Shaping a nanobody against DnaK

The target is the molecular chaperone DnaK from Pseudomonadota, possibly a single domain of it: MTVDLKPFRDRIEADLTRLEAAIEEIQRSAAPVTLDQSSVGRLSRMDALQQQAMAQGTLGRLRVSRRRLLAAIERIETGVFGRCCQCDDAIESDRLEADPGTVFCLECAAERGAGDGR

The starting nanobody, numbered sequentially along its chain, is: EVQLVESGGGLVQTGDSLRLSCAASGSIFSDDLTAWFRQAPGKQRELVARVAVKGTTYYADFAKVRFTISRDTAKQTVYLQMSSLRPEDTAVYYCAVVSDDLLYWGQGTQVTVSS

Folding the sequences together gives this model.
């Protein structure tokens, strides 16, 4: 049974384009903080530093997502996309549509999450 | 970081057997899907066989009868036993692993089957 992979590849490429744009925008908003050192400026500086820290956290998550999607394309090109790494059953299409980077079927993901406490 | 090293390739004659090995750094094969691929000159890389974490195996049609994938988790090694080799099996054979949702490759080992 052959699964048509073109929709997944097209979706992943579109998601990568959006991720690249989001990463670039967040990099701009995470620019170094340059604020007045007065007491009022110090309070504004603390808010800006907190916002920069949150942006760096978001950037990290987006970069991990990009790496996962690039690996998913490579799995498509090599013919292993959509097979559960633990049991080798087909991964549910709803799971792949929600996250093309996923490598475990629902049952195996739950089993691994219970073991990890996640 | 995953590092994979294939070995066991070489020049053999039609009908011979050959065993390829793939050694991995760390504890990869107990928690990761492993596979063998091959790429003949001018062709796309194609799956030969894979083994899932729980031990379920899959073989491409050309490999089902003549090839066997196995692993030894104690040695961190996966094997491809090839028998009844044919000239069309000539290719670079690559070990691959899916670990942490990423795909890793070895550098490949050449298998050449003369008529």
């Amino acid at each position: 049974m052959t699964v048509d992979l073109k929709p997944f590849r097209d979706r992943i490429e579109a998601d990568l384009t959006r991720l690249e744009a989001a990463i670039e925008e967040i990099q701009r908003s995470a620019a170094p903080v340059t604020l007045d050192q007065s007491s009022v400026g110090r309070l504004s500086r603390m808010d800006a530093l907190q916002q920069q820290a949150m942006a760096q956290g978001t950037l990290g998550r987006l970069r991990v997502s990009r790496r996962r999607l690039l690996a998913a394309i490579e799995r498509i090109e090599t013919g292993v996309f959509g097979r559960c790494c633990q049991c080798d059953d087909a991964i549910e299409s709803d799971r792949l549509e929600a996250d093309p980077g996923t490598v475990f079927c629902l049952e195996c993901a739950a089993e691994r999450g219970a073991g990890d406490g996640r | 970081e995953v590092q994979l090293v294939e070995s066991g390739g070489g020049l053999v004659q039609t009908g011979d057997s050959l065993r390829l090995s793939c050694a991995a750094s760390g504890s990869i094969f107990s928690d990761d899907l492993t596979a063998w691929f091959r790429q003949a000159p001018g062709k796309q890389r194609e799956l030969v066989a894979r083994v899932a974490v729980k031990g379920t195996t899959y073989y491409a049609d050309f490999a089902k009868v003549r090839f066997t994938i196995s692993r030894d988790t104690a040695k961190q090694t996966v094997y491809l036993q090839m028998s009844s080799l044919r000239p069309e099996d000539t290719a670079v054979y690559y070990c691959a692993v899916v670990s942490d949702d990423l795909l890793y490759w070895g550098q490949g080992t050449q298998v050449t089957v003369s008529s």

Every structure and every effect on binding described here is computed, not measured.

We begin in the nanobody's CDR2, changing Tyr58 to Ala. Predicted affinity is lower. The tyrosine only grazes the target's Asp88, yet without it the model cannot place the binder reliably. So light a contact does not explain the loss.

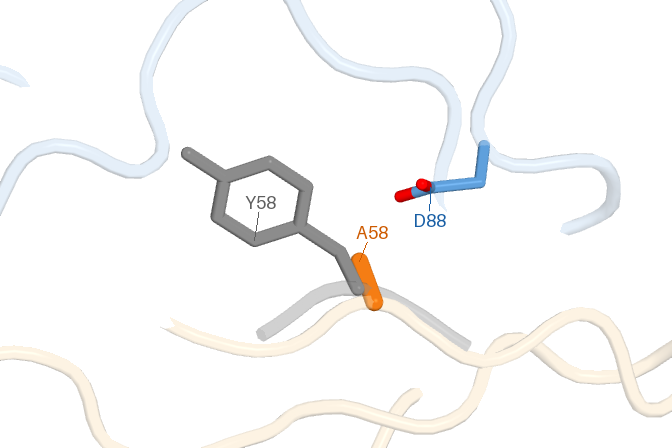
Tyr58 to Ala near Asp88, with the old side chain in gray, the new one in orange and the target in blue. In every panel, a dashed line is a polar contact in that particular model; only those that persist from model to model count as bonds in the text.

Next we combine Leu33 to Val in CDR1 with Arg50 to Glu and Ala52 to Tyr in CDR2. This lowers predicted affinity. Leu33 originally rests on the target's Cys85, while Ala52 lies against its Asp88 and Arg50 forms a salt bridge to that same aspartate. The variant has no dependable pose. Putting an acid opposite an acid is a plausible cause, but we cannot separate the substitutions.

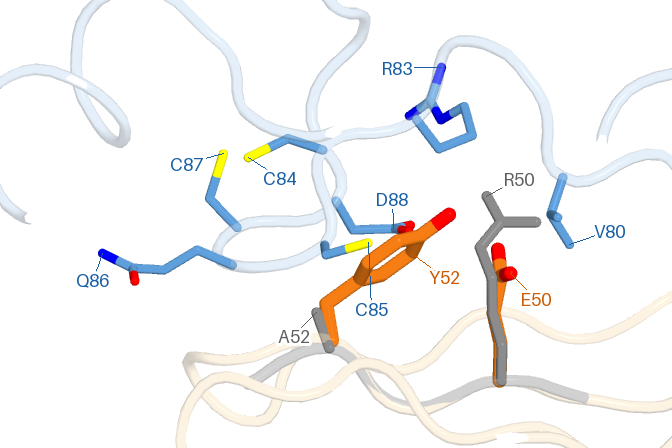
Ala52 to Tyr and Arg50 to Glu, overlaid on the earlier pose by target residues Arg83 through Asp88.

With Val53 to Phe, in CDR2, predicted affinity is lower. The valine's backbone hydrogen-bonds to the backbone of the target's Cys85 and Gln86, and it also packs against Gln86. With phenylalanine the placement becomes uncertain, perhaps because a bulky ring hinders that close approach.

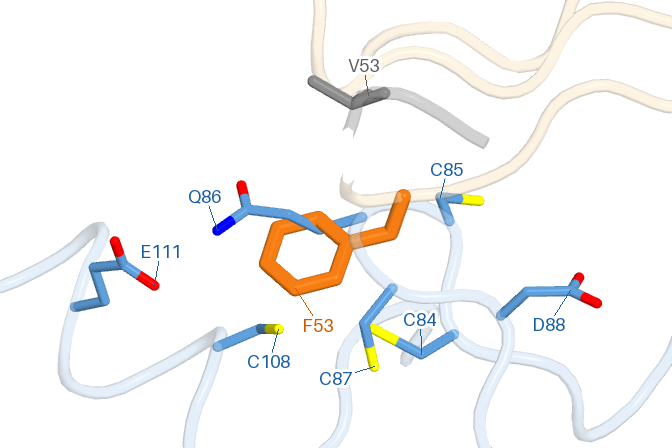
Val53 to Phe, overlaid on the earlier pose near the target's Cys85, Gln86 and Glu111.

Now take Arg50 to Gln alone. The variant has lower predicted affinity. Arginine sits near the target's Arg83, a like charge, but also pairs with its Asp88. Neutral glutamine can do neither, and no clear pose emerges. The attraction seems to be worth more than the repulsion costs.

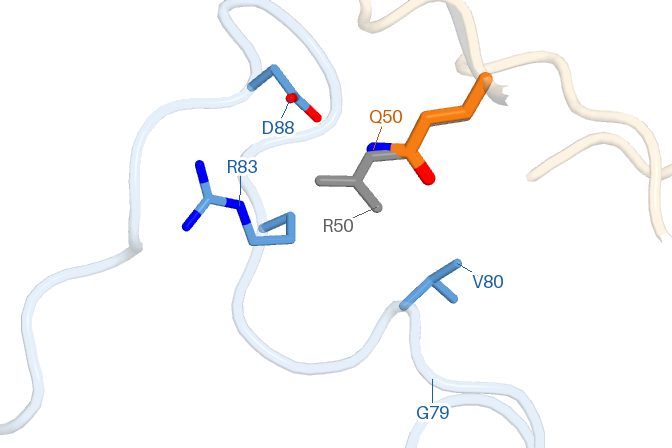
Arg50 to Gln, overlaid on the earlier pose by the target's Arg83 and Asp88.

Moving to CDR3, we change Asp101 to Glu, and predicted affinity is much higher. Both acids pack on the target's Arg68, form a salt bridge with it, and hydrogen-bond through the backbone to its Arg75. Glutamate, one methylene longer, also reaches the target's Val103, and elsewhere the binder's Asp31 gains a salt bridge to the target's Arg112. The extra reach may let the charge pair persist in a snugger fit. This becomes the best design so far.

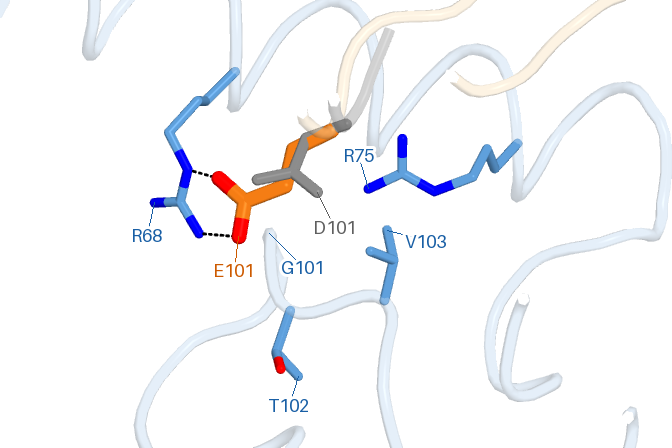
Asp101 to Glu among the target's Arg68, Arg75 and Val103.

On that background we try Val98 to Gln, also in CDR3. Predicted affinity comes out much lower. Valine packs on the target's Cys85. Glutamine keeps that contact, touches the target's Arg75 and Val103, and even hydrogen-bonds to Arg75, so more contacts need not mean a better design. Burying a polar amide here may be costly, and the binder's Glu101 now lies near a like charge, the target's Asp99.

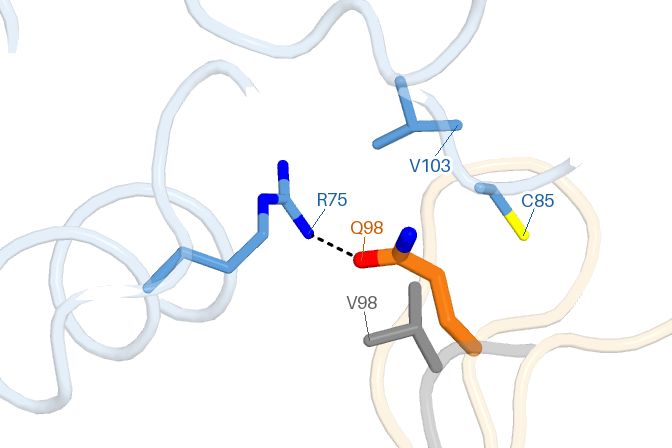
Val98 to Gln beside the target's Arg75, Cys85 and Val103.

The next variant carries Arg50 to Tyr, Thr56 to Met and Leu103 to Tyr. Its predicted affinity is far lower. In the best design so far, the binder's Arg50 and Thr56 both meet the target's Asp88, and Leu103 in CDR3 lies on the target's Glu74. The model finds no trustworthy arrangement for the replacements. Losing the salt bridge could contribute, as could the added bulk.

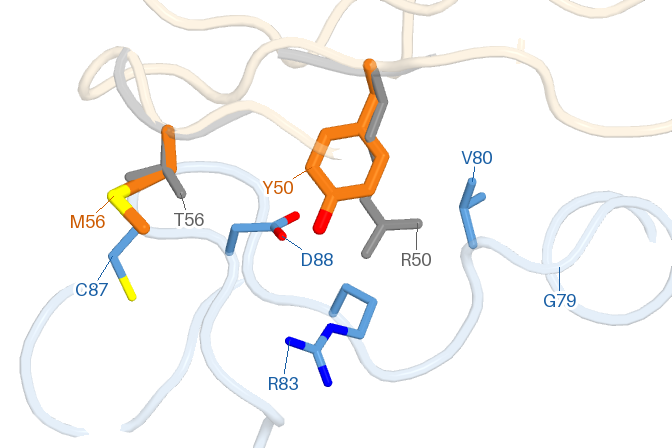
Arg50 to Tyr and Thr56 to Met, overlaid on the earlier pose near the target's Arg83, Cys87 and Asp88.

Changing Val53 to Ile leaves predicted affinity about the same. Isoleucine preserves the backbone hydrogen bond to the target's Cys85 and the packing on Gln86, and adds packing on the target's Cys85 and Phe104. The position apparently accepts a slightly larger branched side chain, though it did not accept a ring. Valine stays.

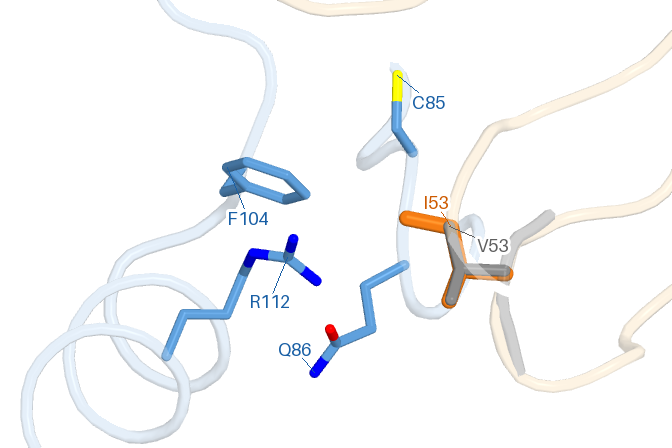
Val53 to Ile beside the target's Cys85, Gln86 and Phe104.

What about Glu101 to Tyr? Predicted affinity is lower. Tyrosine still packs on the target's Arg68 and Val103, and the backbone bond to Arg75 survives, but the salt bridge to Arg68 is gone. Taken with the aspartate result, this suggests that the position benefits from both reach and negative charge.

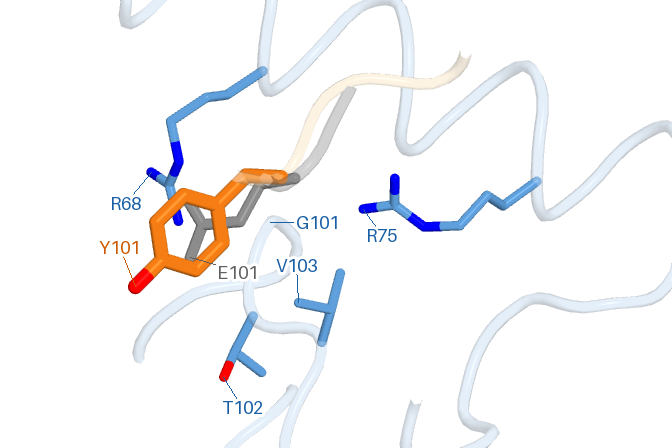
Glu101 to Tyr among the target's Arg68, Arg75 and Val103.

Together, Leu33 to Glu, Arg50 to Gly and Ala52 to Tyr give much lower predicted affinity. They replace a hydrophobic contact on the target's Cys85 with a charge, delete the partner of its Asp88, and put a ring where alanine fits against its Cys87 and Asp88. Any of these might account for the model's failure to settle on a pose.

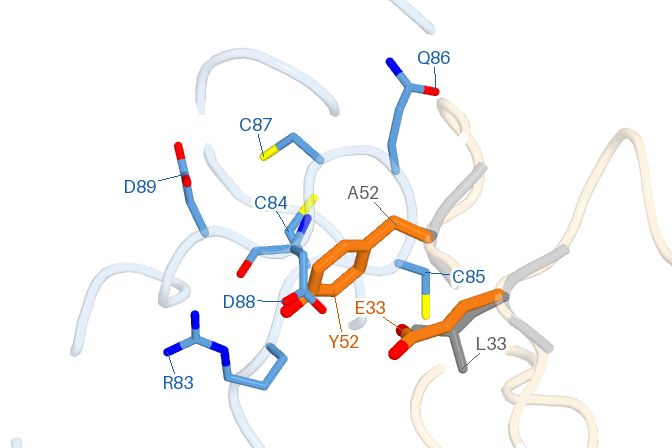
Ala52 to Tyr and Leu33 to Glu, overlaid on the earlier pose by the target's Cys85, Cys87 and Asp88.

With Leu33 to Met, predicted affinity is higher. Both residues pack on the target's Cys85, but unbranched, flexible methionine may fit it more comfortably. Around it, the binder's Leu47, Val98 and Leu102 gain contacts with the target's Val80, Val103 and Arg68, respectively, while the salt bridge from the binder's Asp31 disappears. Met33 joins Glu101 in the best design so far.

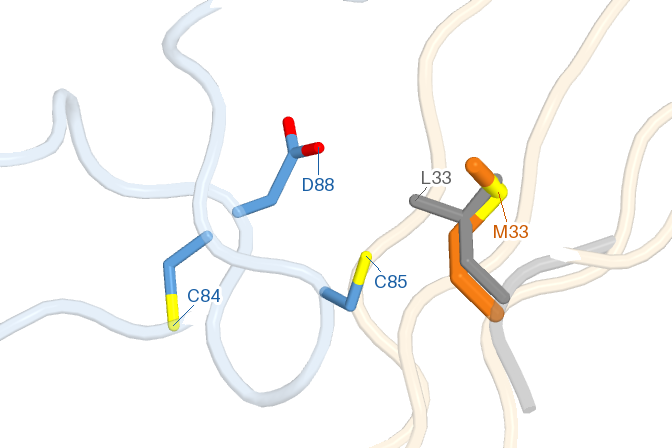
Leu33 to Met near the target's Cys84, Cys85 and Asp88.

We then combine Arg50 to Ala, Ala52 to Lys and Leu103 to Ile. Predicted affinity is much lower, and the nanobody sits differently. Ala50 has no salt bridge and only brushes the target's Gln86. Lys52 touches Gln86 but loses alanine's contacts with the target's Cys87 and Asp88, and residue 103 trades the target's Glu74 for its Val103. In this combination, a positive charge at 52 does not stand in for the one at 50.

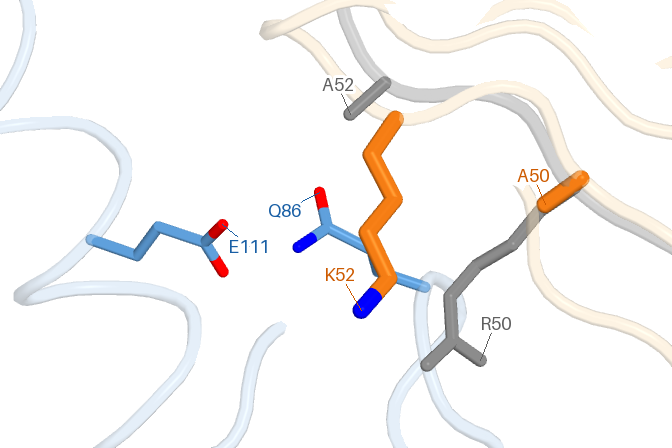
Ala52 to Lys and Arg50 to Ala near the target's Gln86 and Glu111, with the old binder overlaid on the new pose.

For Arg50 to Lys, Val98 to Ile and Tyr104 to Ile, predicted affinity is essentially unchanged. Lysine keeps the salt bridge to the target's Asp88 while dropping the contact with Arg83. Ile98 adds the target's Arg75 to the Cys85 and Val103 that valine already touches. Ile104, in CDR3, gives up tyrosine's faint contact with the target's Arg67. Preserving charge at 50 and hydrophobicity at 98 seems tolerable, although gains and losses could be cancelling. We keep none of these substitutions.

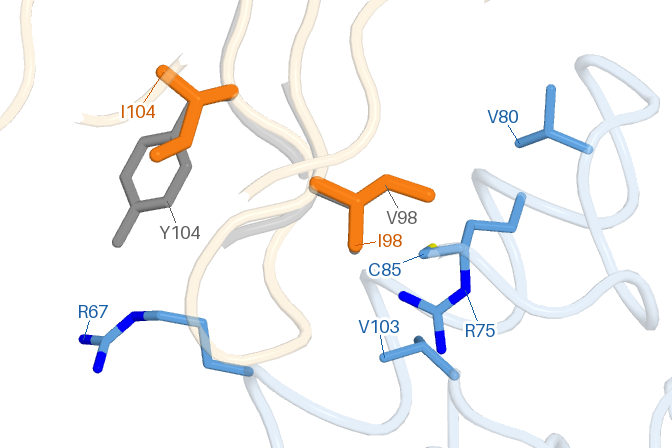
Val98 to Ile and Tyr104 to Ile near the target's Arg67, Arg75, Cys85 and Val103.

Another variant brings together Arg50 to His, Thr56 to Ala and Val98 to Trp. Here predicted affinity is far lower. Histidine offers the target's Asp88 a hydrogen bond in place of a salt bridge, and Ala56 scarcely reaches the aspartate that threonine packed against. Tryptophan stays on the target's Cys85 but exchanges Val103 for Arg75 and Val80. A looser hold on Asp88, an oversized residue at 98, or both could be responsible.

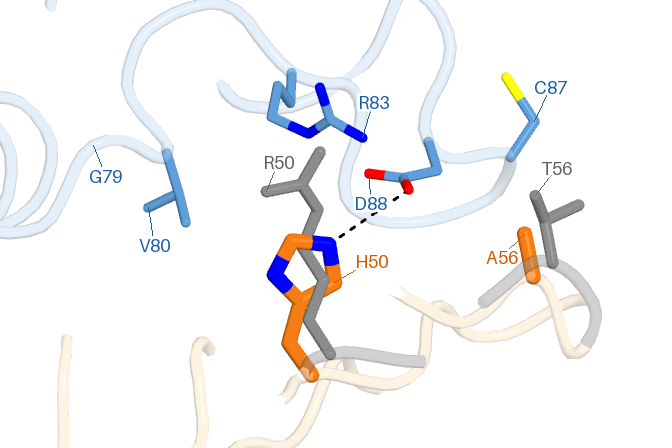
Arg50 to His and Thr56 to Ala near the target's Arg83, Cys87 and Asp88.

Much lower predicted affinity follows from Met33 to Leu, Ala52 to His and Thr56 to Tyr. This undoes the methionine on the target's Cys85 and places rings where small side chains lie against its Gln86 to Asp88 stretch. The pose is no longer well defined. Since leucine supported a pose earlier, crowding by the rings is the likelier explanation.

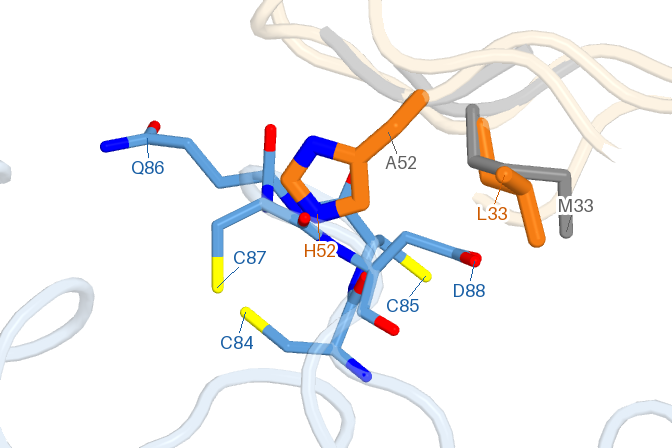
Ala52 to His and Met33 to Leu, overlaid on the earlier pose by target residues Cys84 through Asp88.

Now consider Arg50 to Pro, Ala52 to Gly and Leu103 to Thr. Predicted affinity is much lower, and the binder's position is unresolved. The variant removes the charge facing the target's Asp88, the methyl group against that same loop, and the leucine on its Glu74. Proline and glycine might also disturb the shape of CDR2.

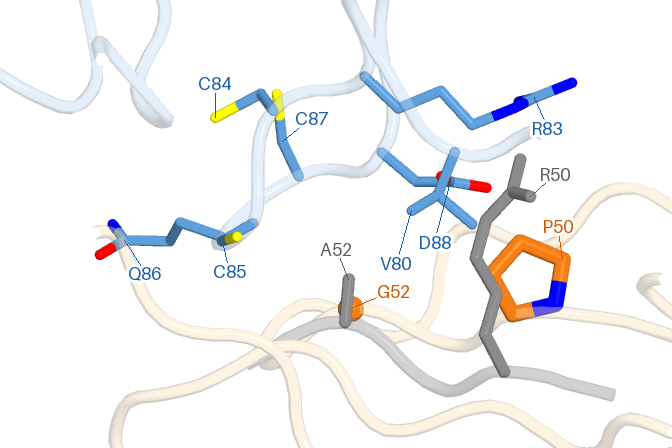
Ala52 to Gly and Arg50 to Pro near target residues Arg83 through Asp88.

With Asp32 to Asn in CDR1, plus Ser99 to Leu and Leu102 to Phe in CDR3, predicted affinity is higher. Positions 32 and 99 make no lasting contact with the target before or after. Leu102 packs on the target's Arg67 and Arg68, whereas phenylalanine lies on Arg67 and Ala71. The binder's Leu103 gains the target's Arg75 and Thr78, and its Thr56 hydrogen-bonds to the backbone of Cys87, while Leu47, Ala52 and Val98 each shed a contact. This variant alone cannot assign the credit, and all three substitutions enter the best design so far.

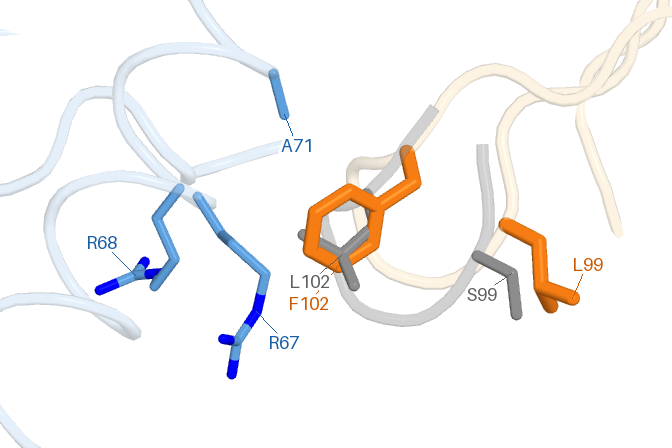
Leu102 to Phe and Ser99 to Leu, shown with the target's Arg67, Arg68 and Ala71.

Changing just Phe102 back to Leu makes predicted affinity much lower. Leucine touches the target's Arg67 but misses Ala71, and the neighboring Leu103 loses the target's Thr78. Renewed contacts with the target's Val80 and Val103 do not compensate. So phenylalanine matters in this background, probably because its broad face spans more of the helix and helps seat CDR3. We retain it.

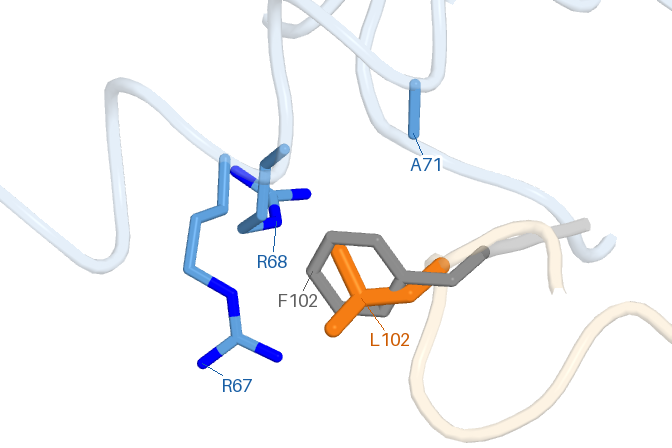
Phe102 to Leu beside the target's Arg67, Arg68 and Ala71.

The best design overall carries Asp32 to Asn, Leu33 to Met, Ser99 to Leu, Asp101 to Glu and Leu102 to Phe. Its interface is modelled with confidence, and its predicted affinity is much higher than that of the starting nanobody.

Its sequence is: EVQLVESGGGLVQTGDSLRLSCAASGSIFSDNMTAWFRQAPGKQRELVARVAVKGTTYYADFAKVRFTISRDTAKQTVYLQMSSLRPEDTAVYYCAVVLDEFLYWGQGTQVTVSS

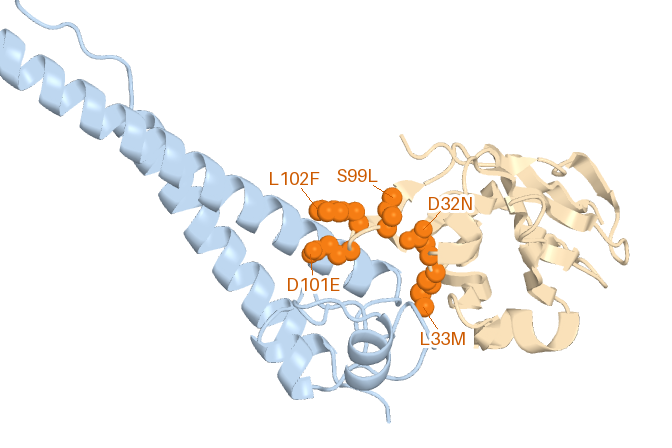
The final complex, with the target in pale blue, the binder in pale orange and the changed side chains as orange spheres.

What, then, does this target want? Along its helix from Arg67 to Thr78, the predictions favor a long acidic side chain at binder position 101, where glutamate ends up pairing with the target's Arg68 and Arg118, and an aromatic ring at 102 over the target's Arg67 and Ala71. The binder's Leu103 and its framework residues Phe37 and Trp105 cover the target's Glu74 to Thr78 stretch, although none was tested alone.

At the target's Cys85 to Asp88 loop, the predictions favor a positive charge at binder position 50 facing Asp88, methionine at 33 and a modest hydrophobic residue at 98 against Cys85, and valine or isoleucine at 53. The binder's Val53 and Lys54 pair with the loop backbone, and Lys54 also forms a salt bridge to the target's Glu111. Ala52 and Thr56 appear worth keeping, though that evidence comes only from combined substitutions, and so does Tyr58, judging by its single replacement with alanine. The predictions argue against removing the charge at 50 or 101, putting glutamine at 98, or crowding CDR2 with rings where it lies closest to the target.